The target is a response regulatory domain-containing protein from Planctomycetia.

Target sequence: MIAYLSHDQVNRTLVRRMARRLGLDLVVLSLKEADQAVAADLLVLDLDSLPSDTRSKLFLRVGNGELRSGVAVHSYHLTSSEARTLQVAGVRVTRRLTAAVFVVRKLAVA

Starting minibinder: MKASEVFATLPSSDDRVRRVLAELRREFRRRMAAGDDDRAVDRVIFLMDILEARLAGRPIPEDLRAEFAD

Every structure and every change in binding described here is a prediction rather than a measurement.

The first mutant combines Ala33Phe and Leu64Glu. Ala33, on the binder's second helix, rests against the target's Phe102, while Leu64, on the fourth, only grazes the target's Arg17. Binding under these edits is predicted to be impaired, so the starting design remains the reference, our best so far. The mutant cannot be placed reliably on the target. The new ring may crowd Phe102, or the glutamate may unsettle its helix, but we cannot separate the two.

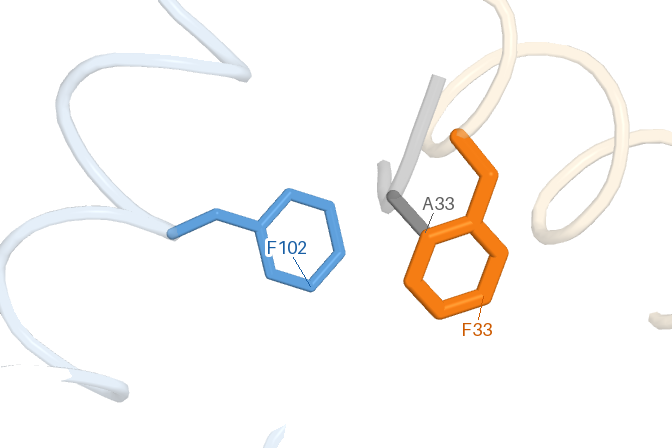
Ala33Phe beside the target's Phe102, with the old side chain gray, the new one orange and target residues blue. Only one of the repeated predictions is pictured each time, with dashes for its possible hydrogen bonds; the discussion ignores those that don't recur across predictions.

Asp37Ile changes a binder loop residue that just brushes the target's Arg96. With it in place, predicted binding is weaker than for the reference. No dependable complex emerges. So slight a contact explains little, but an aspartate just ahead of a helix often stabilizes the turn, and Asp37 may do that here.

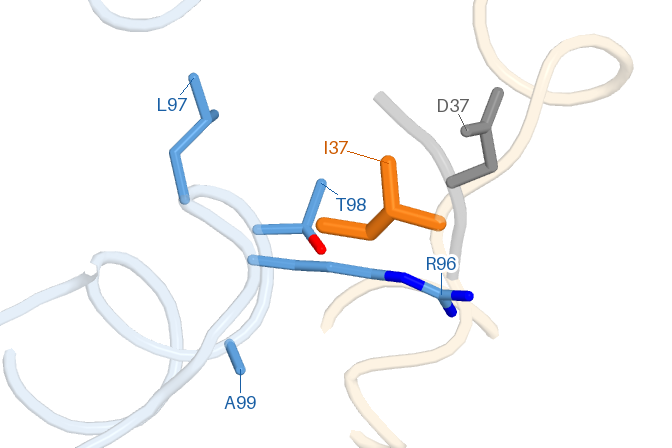
Asp37Ile, overlaid on the reference pose, near target residues Arg96 to Ala99.

Next come Arg29Gln, Gly35Ile, Asp36Gln and Asp38Gly together. Arg29 lies near the target's like-charged Arg105, and Asp38 touches its Leu97. In the binder loop, Gly35 makes backbone hydrogen bonds to the target's Arg96 and Thr98, and Asp36 to Thr98. For this mutant, computed binding deteriorates. Its position on the target is uncertain. I suspect a distorted loop, since isoleucine cannot adopt many of glycine's conformations, though any of the edits could contribute.

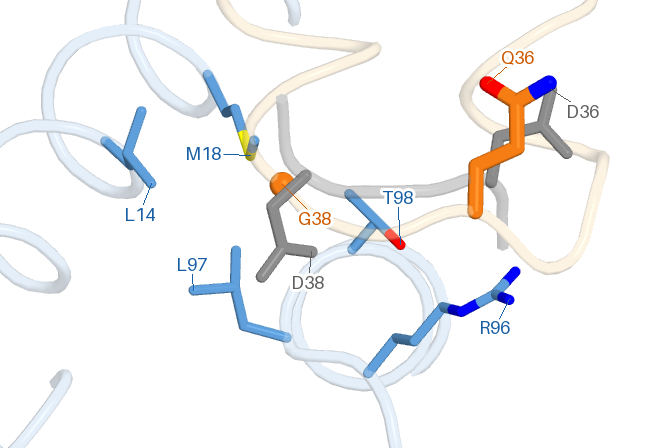
Asp38Gly and Asp36Gln, overlaid on the reference pose, with the target's Arg96, Leu97 and Thr98.

Phe28Asp is paired with Met48Val. The binder's Phe28 lies against the target's Met18, Arg21 and Leu22, and Met48, on the third helix, also leans on Arg21. Compared with the reference, the pair produces looser predicted binding. There is no trustworthy pose to inspect. Aspartate would put a charge against a largely greasy patch, and valine may fall short of Arg21, so either could be responsible.

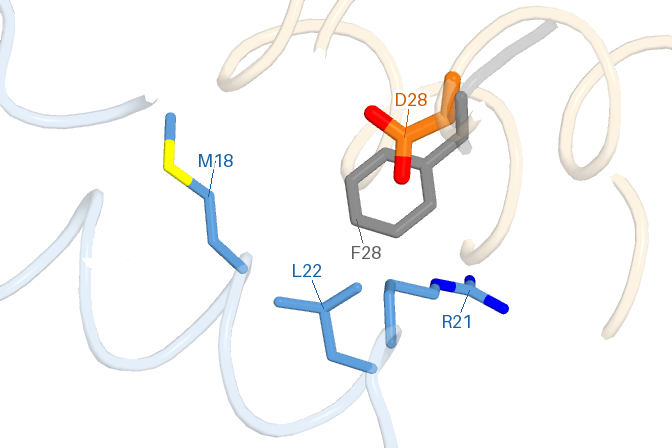
Phe28Asp, overlaid on the reference pose, facing the target's Met18, Arg21 and Leu22.

Another mutant carries Arg29Ala, Val41Thr, Ile45Leu and Asp49Val. Arg29 is the neighbor of the target's Arg105. Along the third helix, Val41 touches the target's Met18 and Thr98, Ile45 touches Arg17, Met18 and Arg21, and Asp49 forms salt bridges with Arg20 and Arg21. These edits are expected to yield a looser binder. No clear binding mode is found. Removing an acid from this basic surface while altering the nonpolar packing is plausibly costly, but no single edit can be blamed.

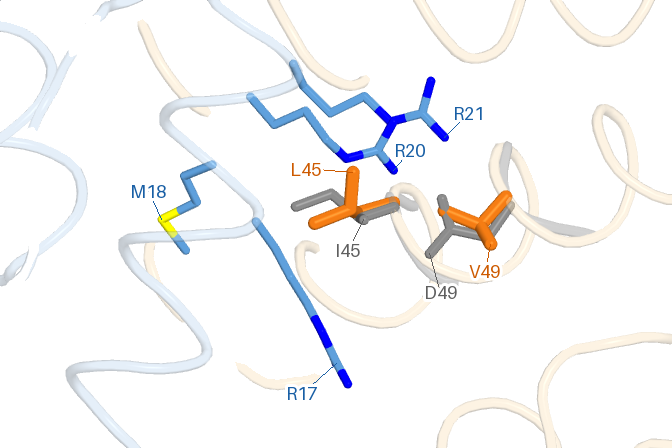
Ile45Leu and Asp49Val, overlaid on the reference pose, along the target's Arg17, Met18, Arg20 and Arg21.

Asp38Lys acts alone at the start of the binder's third helix, where the aspartate touches the target's Leu97. Binding is predicted to improve, and this mutant becomes the reference. Lys38 keeps the Leu97 contact, adds one with Leu14 and hydrogen-bonds to the target's Asn11, although Ile45 slips off Arg21. Lysine probably suits the site because its hydrocarbon stem can lie along the leucines while its amino group reaches a polar partner.

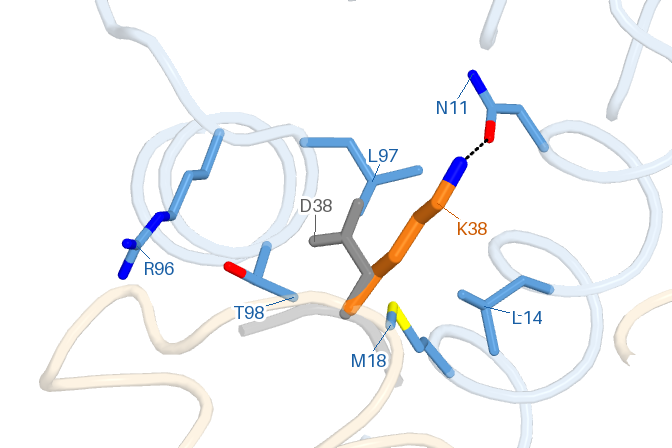
Asp38Lys with the target's Asn11, Leu14 and Leu97.

Ile45Arg replaces a binder residue that now sits against the target's Arg17 and Met18. With this edit, modelled binding is far weaker than for the reference. The mutant finds no convincing position on the target. Presumably a long, positive side chain fits poorly over a methionine flanked by arginines.

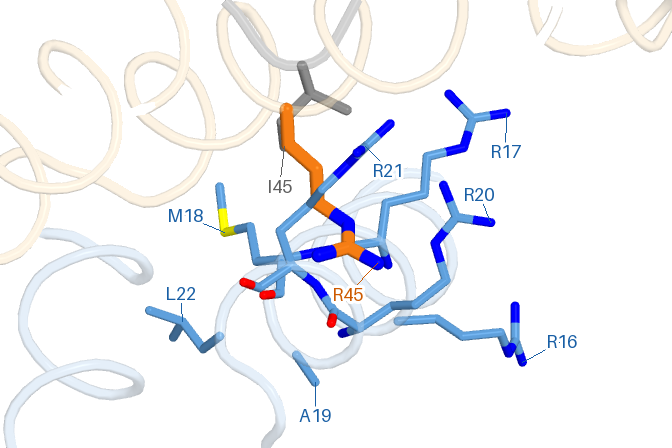
Ile45Arg, overlaid on the reference pose, opposite the target's Arg17, Met18 and Arg21.

Arg16Glu, Lys38Asn, Ala40Asp and Ile45Val arrive together. The binder's Arg16 and Ala40 have no lasting target contact, whereas Lys38 reaches Asn11, Leu14 and Leu97, and Ile45 meets Arg17 and Met18. Predicted binding for this mutant deteriorates sharply. The complex is too uncertain to read. Shortening the side chains at 38 and 45 could sacrifice packing, though the new acids might also disturb the binder itself.

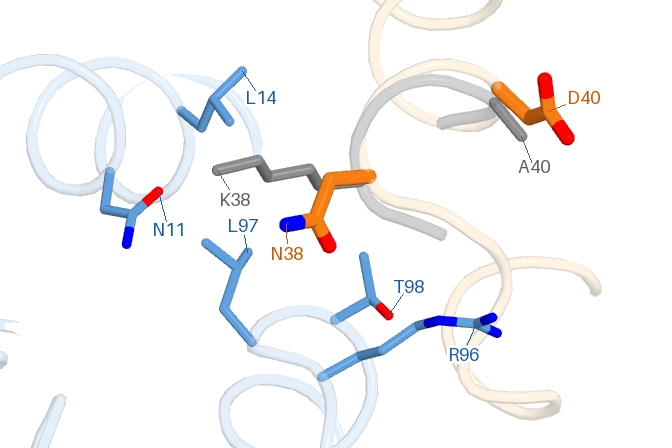
Lys38Asn and Ala40Asp near the target's Asn11, Leu14 and Leu97.

Phe46Arg alters a third-helix residue with no persistent contact with the target. Relative to the reference, it produces tighter computed binding and is carried forward. Arg46 lies near the target's Arg17, which by charge alone looks unfavorable. Elsewhere, however, Asp36 gains a salt bridge with the target's Arg96, Asp49 gains one with Arg17, and Ile45 returns to Arg21. The benefit may come from a subtle reseating of the binder, as the arginine's own contact does not explain it.

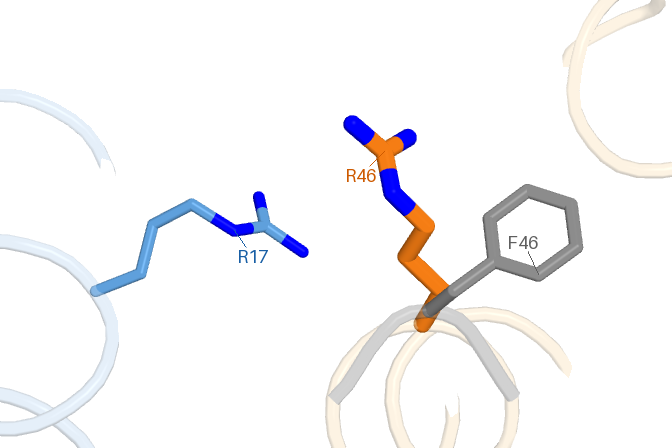
Phe46Arg beside the target's Arg17.

Asp37Glu returns to the loop residue at the edge of the target's Arg96. Applied to this binder, it is predicted to yield much looser binding. No reliable pose is obtained. Glutamate keeps the charge and isoleucine removes it, yet both lose ground, suggesting that the loop depends on aspartate's particular length and geometry.

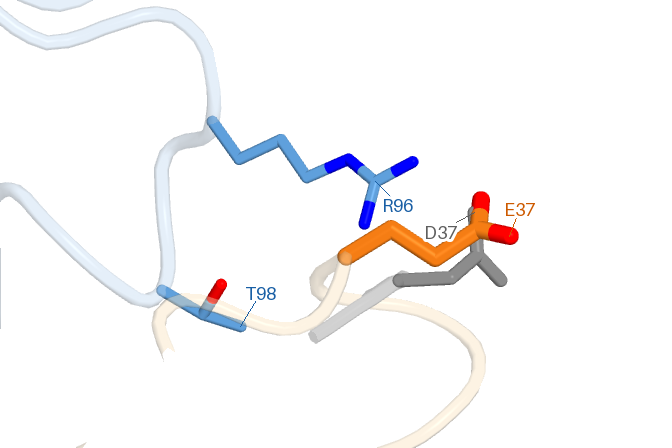
Asp37Glu, overlaid on the reference pose, near the target's Arg96 and Thr98.

Met32Thr changes a second-helix residue nestled among the target's Met18, Thr98, Val101 and Phe102. Binding under this edit is expected to be severely impaired. The mutant has no well-defined placement. A flexible methionine can fill this mostly nonpolar hollow, which the short, polar threonine would probably leave partly empty.

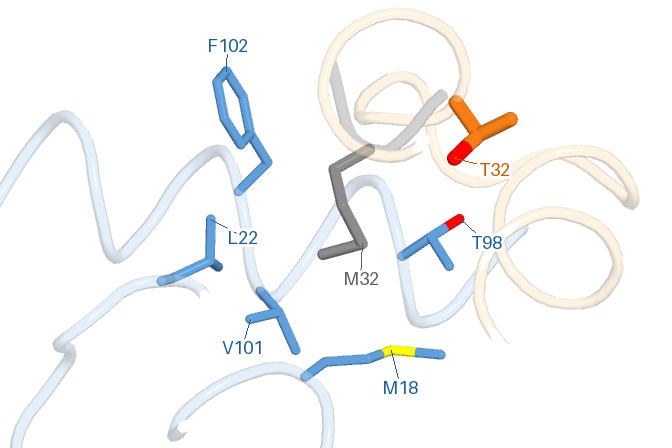
Met32Thr, overlaid on the reference pose, among the target's Met18, Leu22, Thr98, Val101 and Phe102.

The next mutant has Pro11Asp, Arg16Gln, Arg29Asp and Ala33Ile. Pro11 and Arg16 make no sustained target contact, Arg29 sits near the target's Arg105, and Ala33 touches its Phe102. With these edits, predicted binding is stronger, and all four pass into the new reference. Ile33 still touches Phe102, while the other new residues have no regular partner. The binder's Arg25 now hydrogen-bonds to the backbone of the target's Arg21, Met32 reaches Leu22, and Glu52 pairs with Arg20, although Asp49 lets go of Arg17. Relieving repulsion near Arg105, and making the binder more negative overall, may help against this basic surface, but neither effect is isolated.

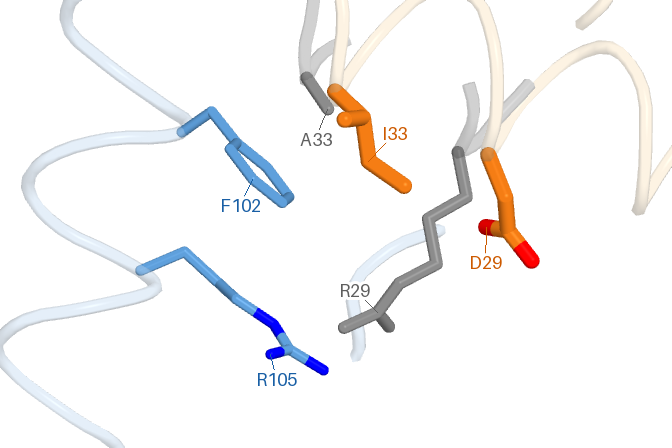
Ala33Ile and Arg29Asp with the target's Phe102 and Arg105.

Ile33Phe is combined with Ile45Gln. Ile33 rests on the target's Phe102, and Ile45 spans its Arg17, Met18 and Arg21. For this mutant, modelled binding deteriorates greatly. No credible complex is predicted. Glutamine brings a polar group to a packing site, and phenylalanine at 33 again appears in a weaker design, though neither has been tried alone.

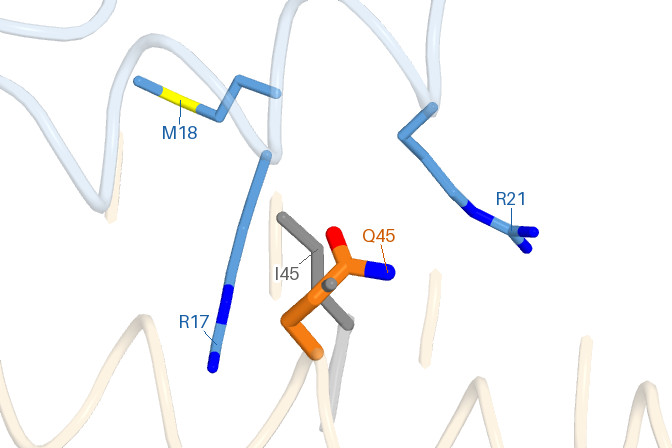
Ile45Gln against the target's Arg17, Met18 and Arg21.

Ile45Leu, now on its own, changes only the branching of that same side chain over Arg17, Met18 and Arg21. Compared with the reference, it produces looser predicted binding. Leu45 keeps the arginines but loses Met18. Asp49 recovers its salt bridge with Arg17, yet Gly35 and Val41 lose their contacts with the target's Thr98, and Asp36 parts from Arg96. Isoleucine's exact shape seems to matter for seating the binder, which fits the other substitutions here.

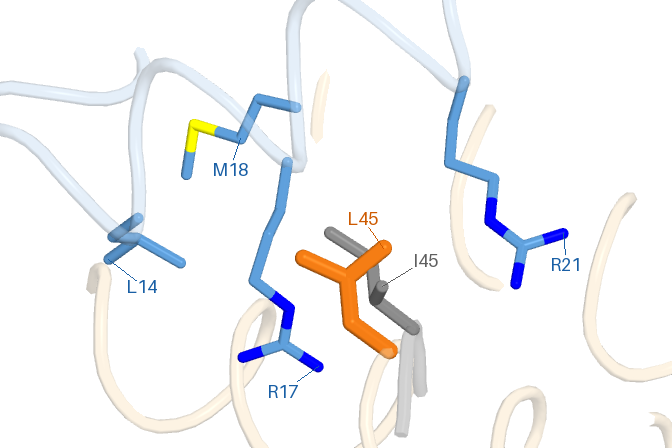
Ile45Leu with the target's Leu14, Arg17, Met18 and Arg21.

Phe28Trp enlarges the binder ring that now lies against the target's Arg21 and Leu22. This edit is expected to yield a far looser binder. Its placement is unresolved, but the indole is probably too bulky. Taken with the earlier aspartate mutant, this suggests a site suited to a nonpolar group of about phenylalanine's size.

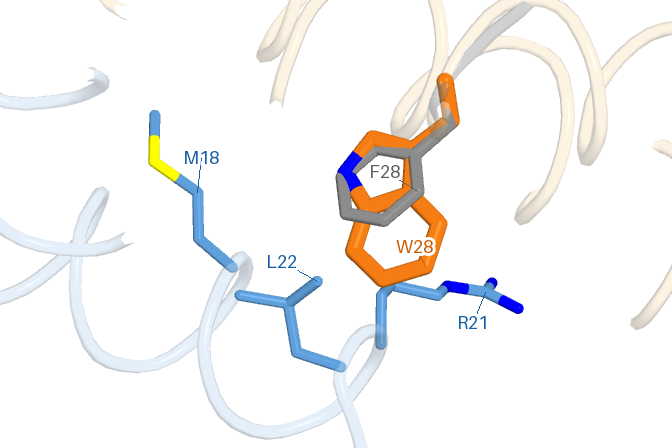
Phe28Trp, overlaid on the reference pose, beside the target's Met18, Arg21 and Leu22.

Gln16Arg restores the original residue on the binder's second helix, and Ala69Pro accompanies it near the C-terminus. Neither old residue holds a contact with the target. Binding under the pair is predicted to improve, making this the reference. The new residues also stay clear of the target, and Gly35 and Val41 lose their contacts with Thr98. The interface therefore offers no explanation, though an effect on the binder's own conformation is possible.

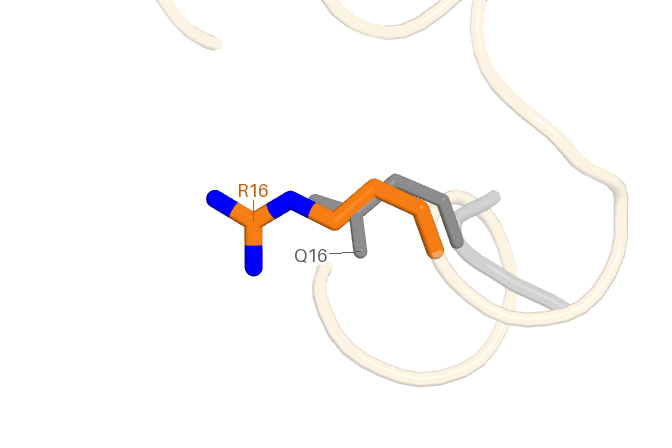
Gln16Arg, with no target residue close enough to be drawn.

Ile33Ala trims the binder side chain resting on the target's Phe102. With it in place, predicted binding is about the same as for the reference, which keeps Ile33. Alanine still touches Phe102. The extra bulk seems to add little, so the earlier four-edit gain probably owed more to the accompanying changes.

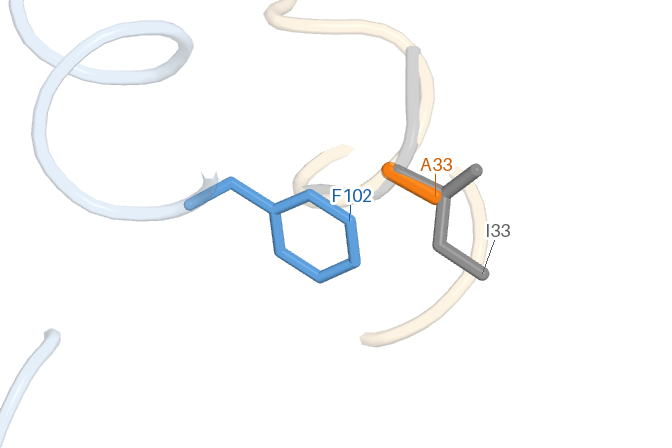
Ile33Ala next to the target's Phe102.

The best design overall carries Pro11Asp, Arg29Asp, Ala33Ile, Asp38Lys, Phe46Arg and Ala69Pro. It is predicted to bind far better than the starting design, with a confidently modelled interface.

Final sequence: MKASEVFATLDSSDDRVRRVLAELRREFDRRMIAGDDKRAVDRVIRLMDILEARLAGRPIPEDLRAEFPD

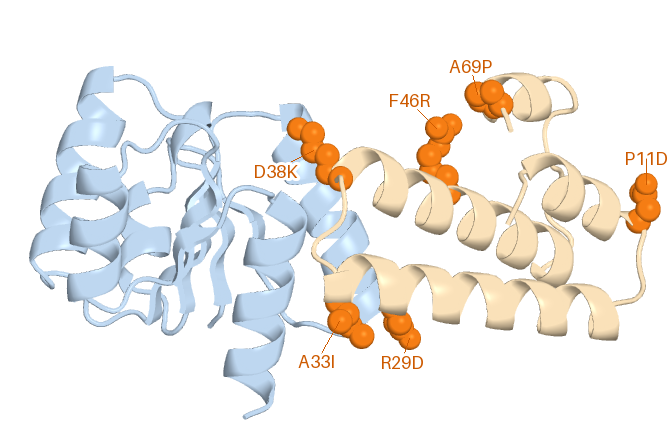
The whole final complex, with the target pale blue, the binder pale orange and side chains that differ from the start as orange spheres.

For this target, the predictions favor a closely fitted nonpolar center on the binder's second and third helices. That means methionine at 32 in the hollow formed by the target's Met18, Leu22, Thr98, Val101 and Phe102, phenylalanine at 28 against Arg21 and Leu22, and isoleucine at 45 over Arg17, Met18 and Arg21. Val41 adds packing against Met18, and Met48 against Arg21. At 33, either alanine or isoleucine serves beside Phe102.

Around that center, the favored designs answer the target's arginines with acids: Asp36 for Arg96, Asp42 for Arg17, Asp49 for Arg17, Arg20 and Arg21, and Glu52 for Arg21. Charge is not the whole story, since the predictions prefer lysine at 38, reaching past Leu14 to Asn11, and arginine at 46, whose benefit seems indirect. They argue against enlarging Phe28, shortening Met32, reshaping or charging Ile45, and replacing Asp37 in the loop, even with glutamate.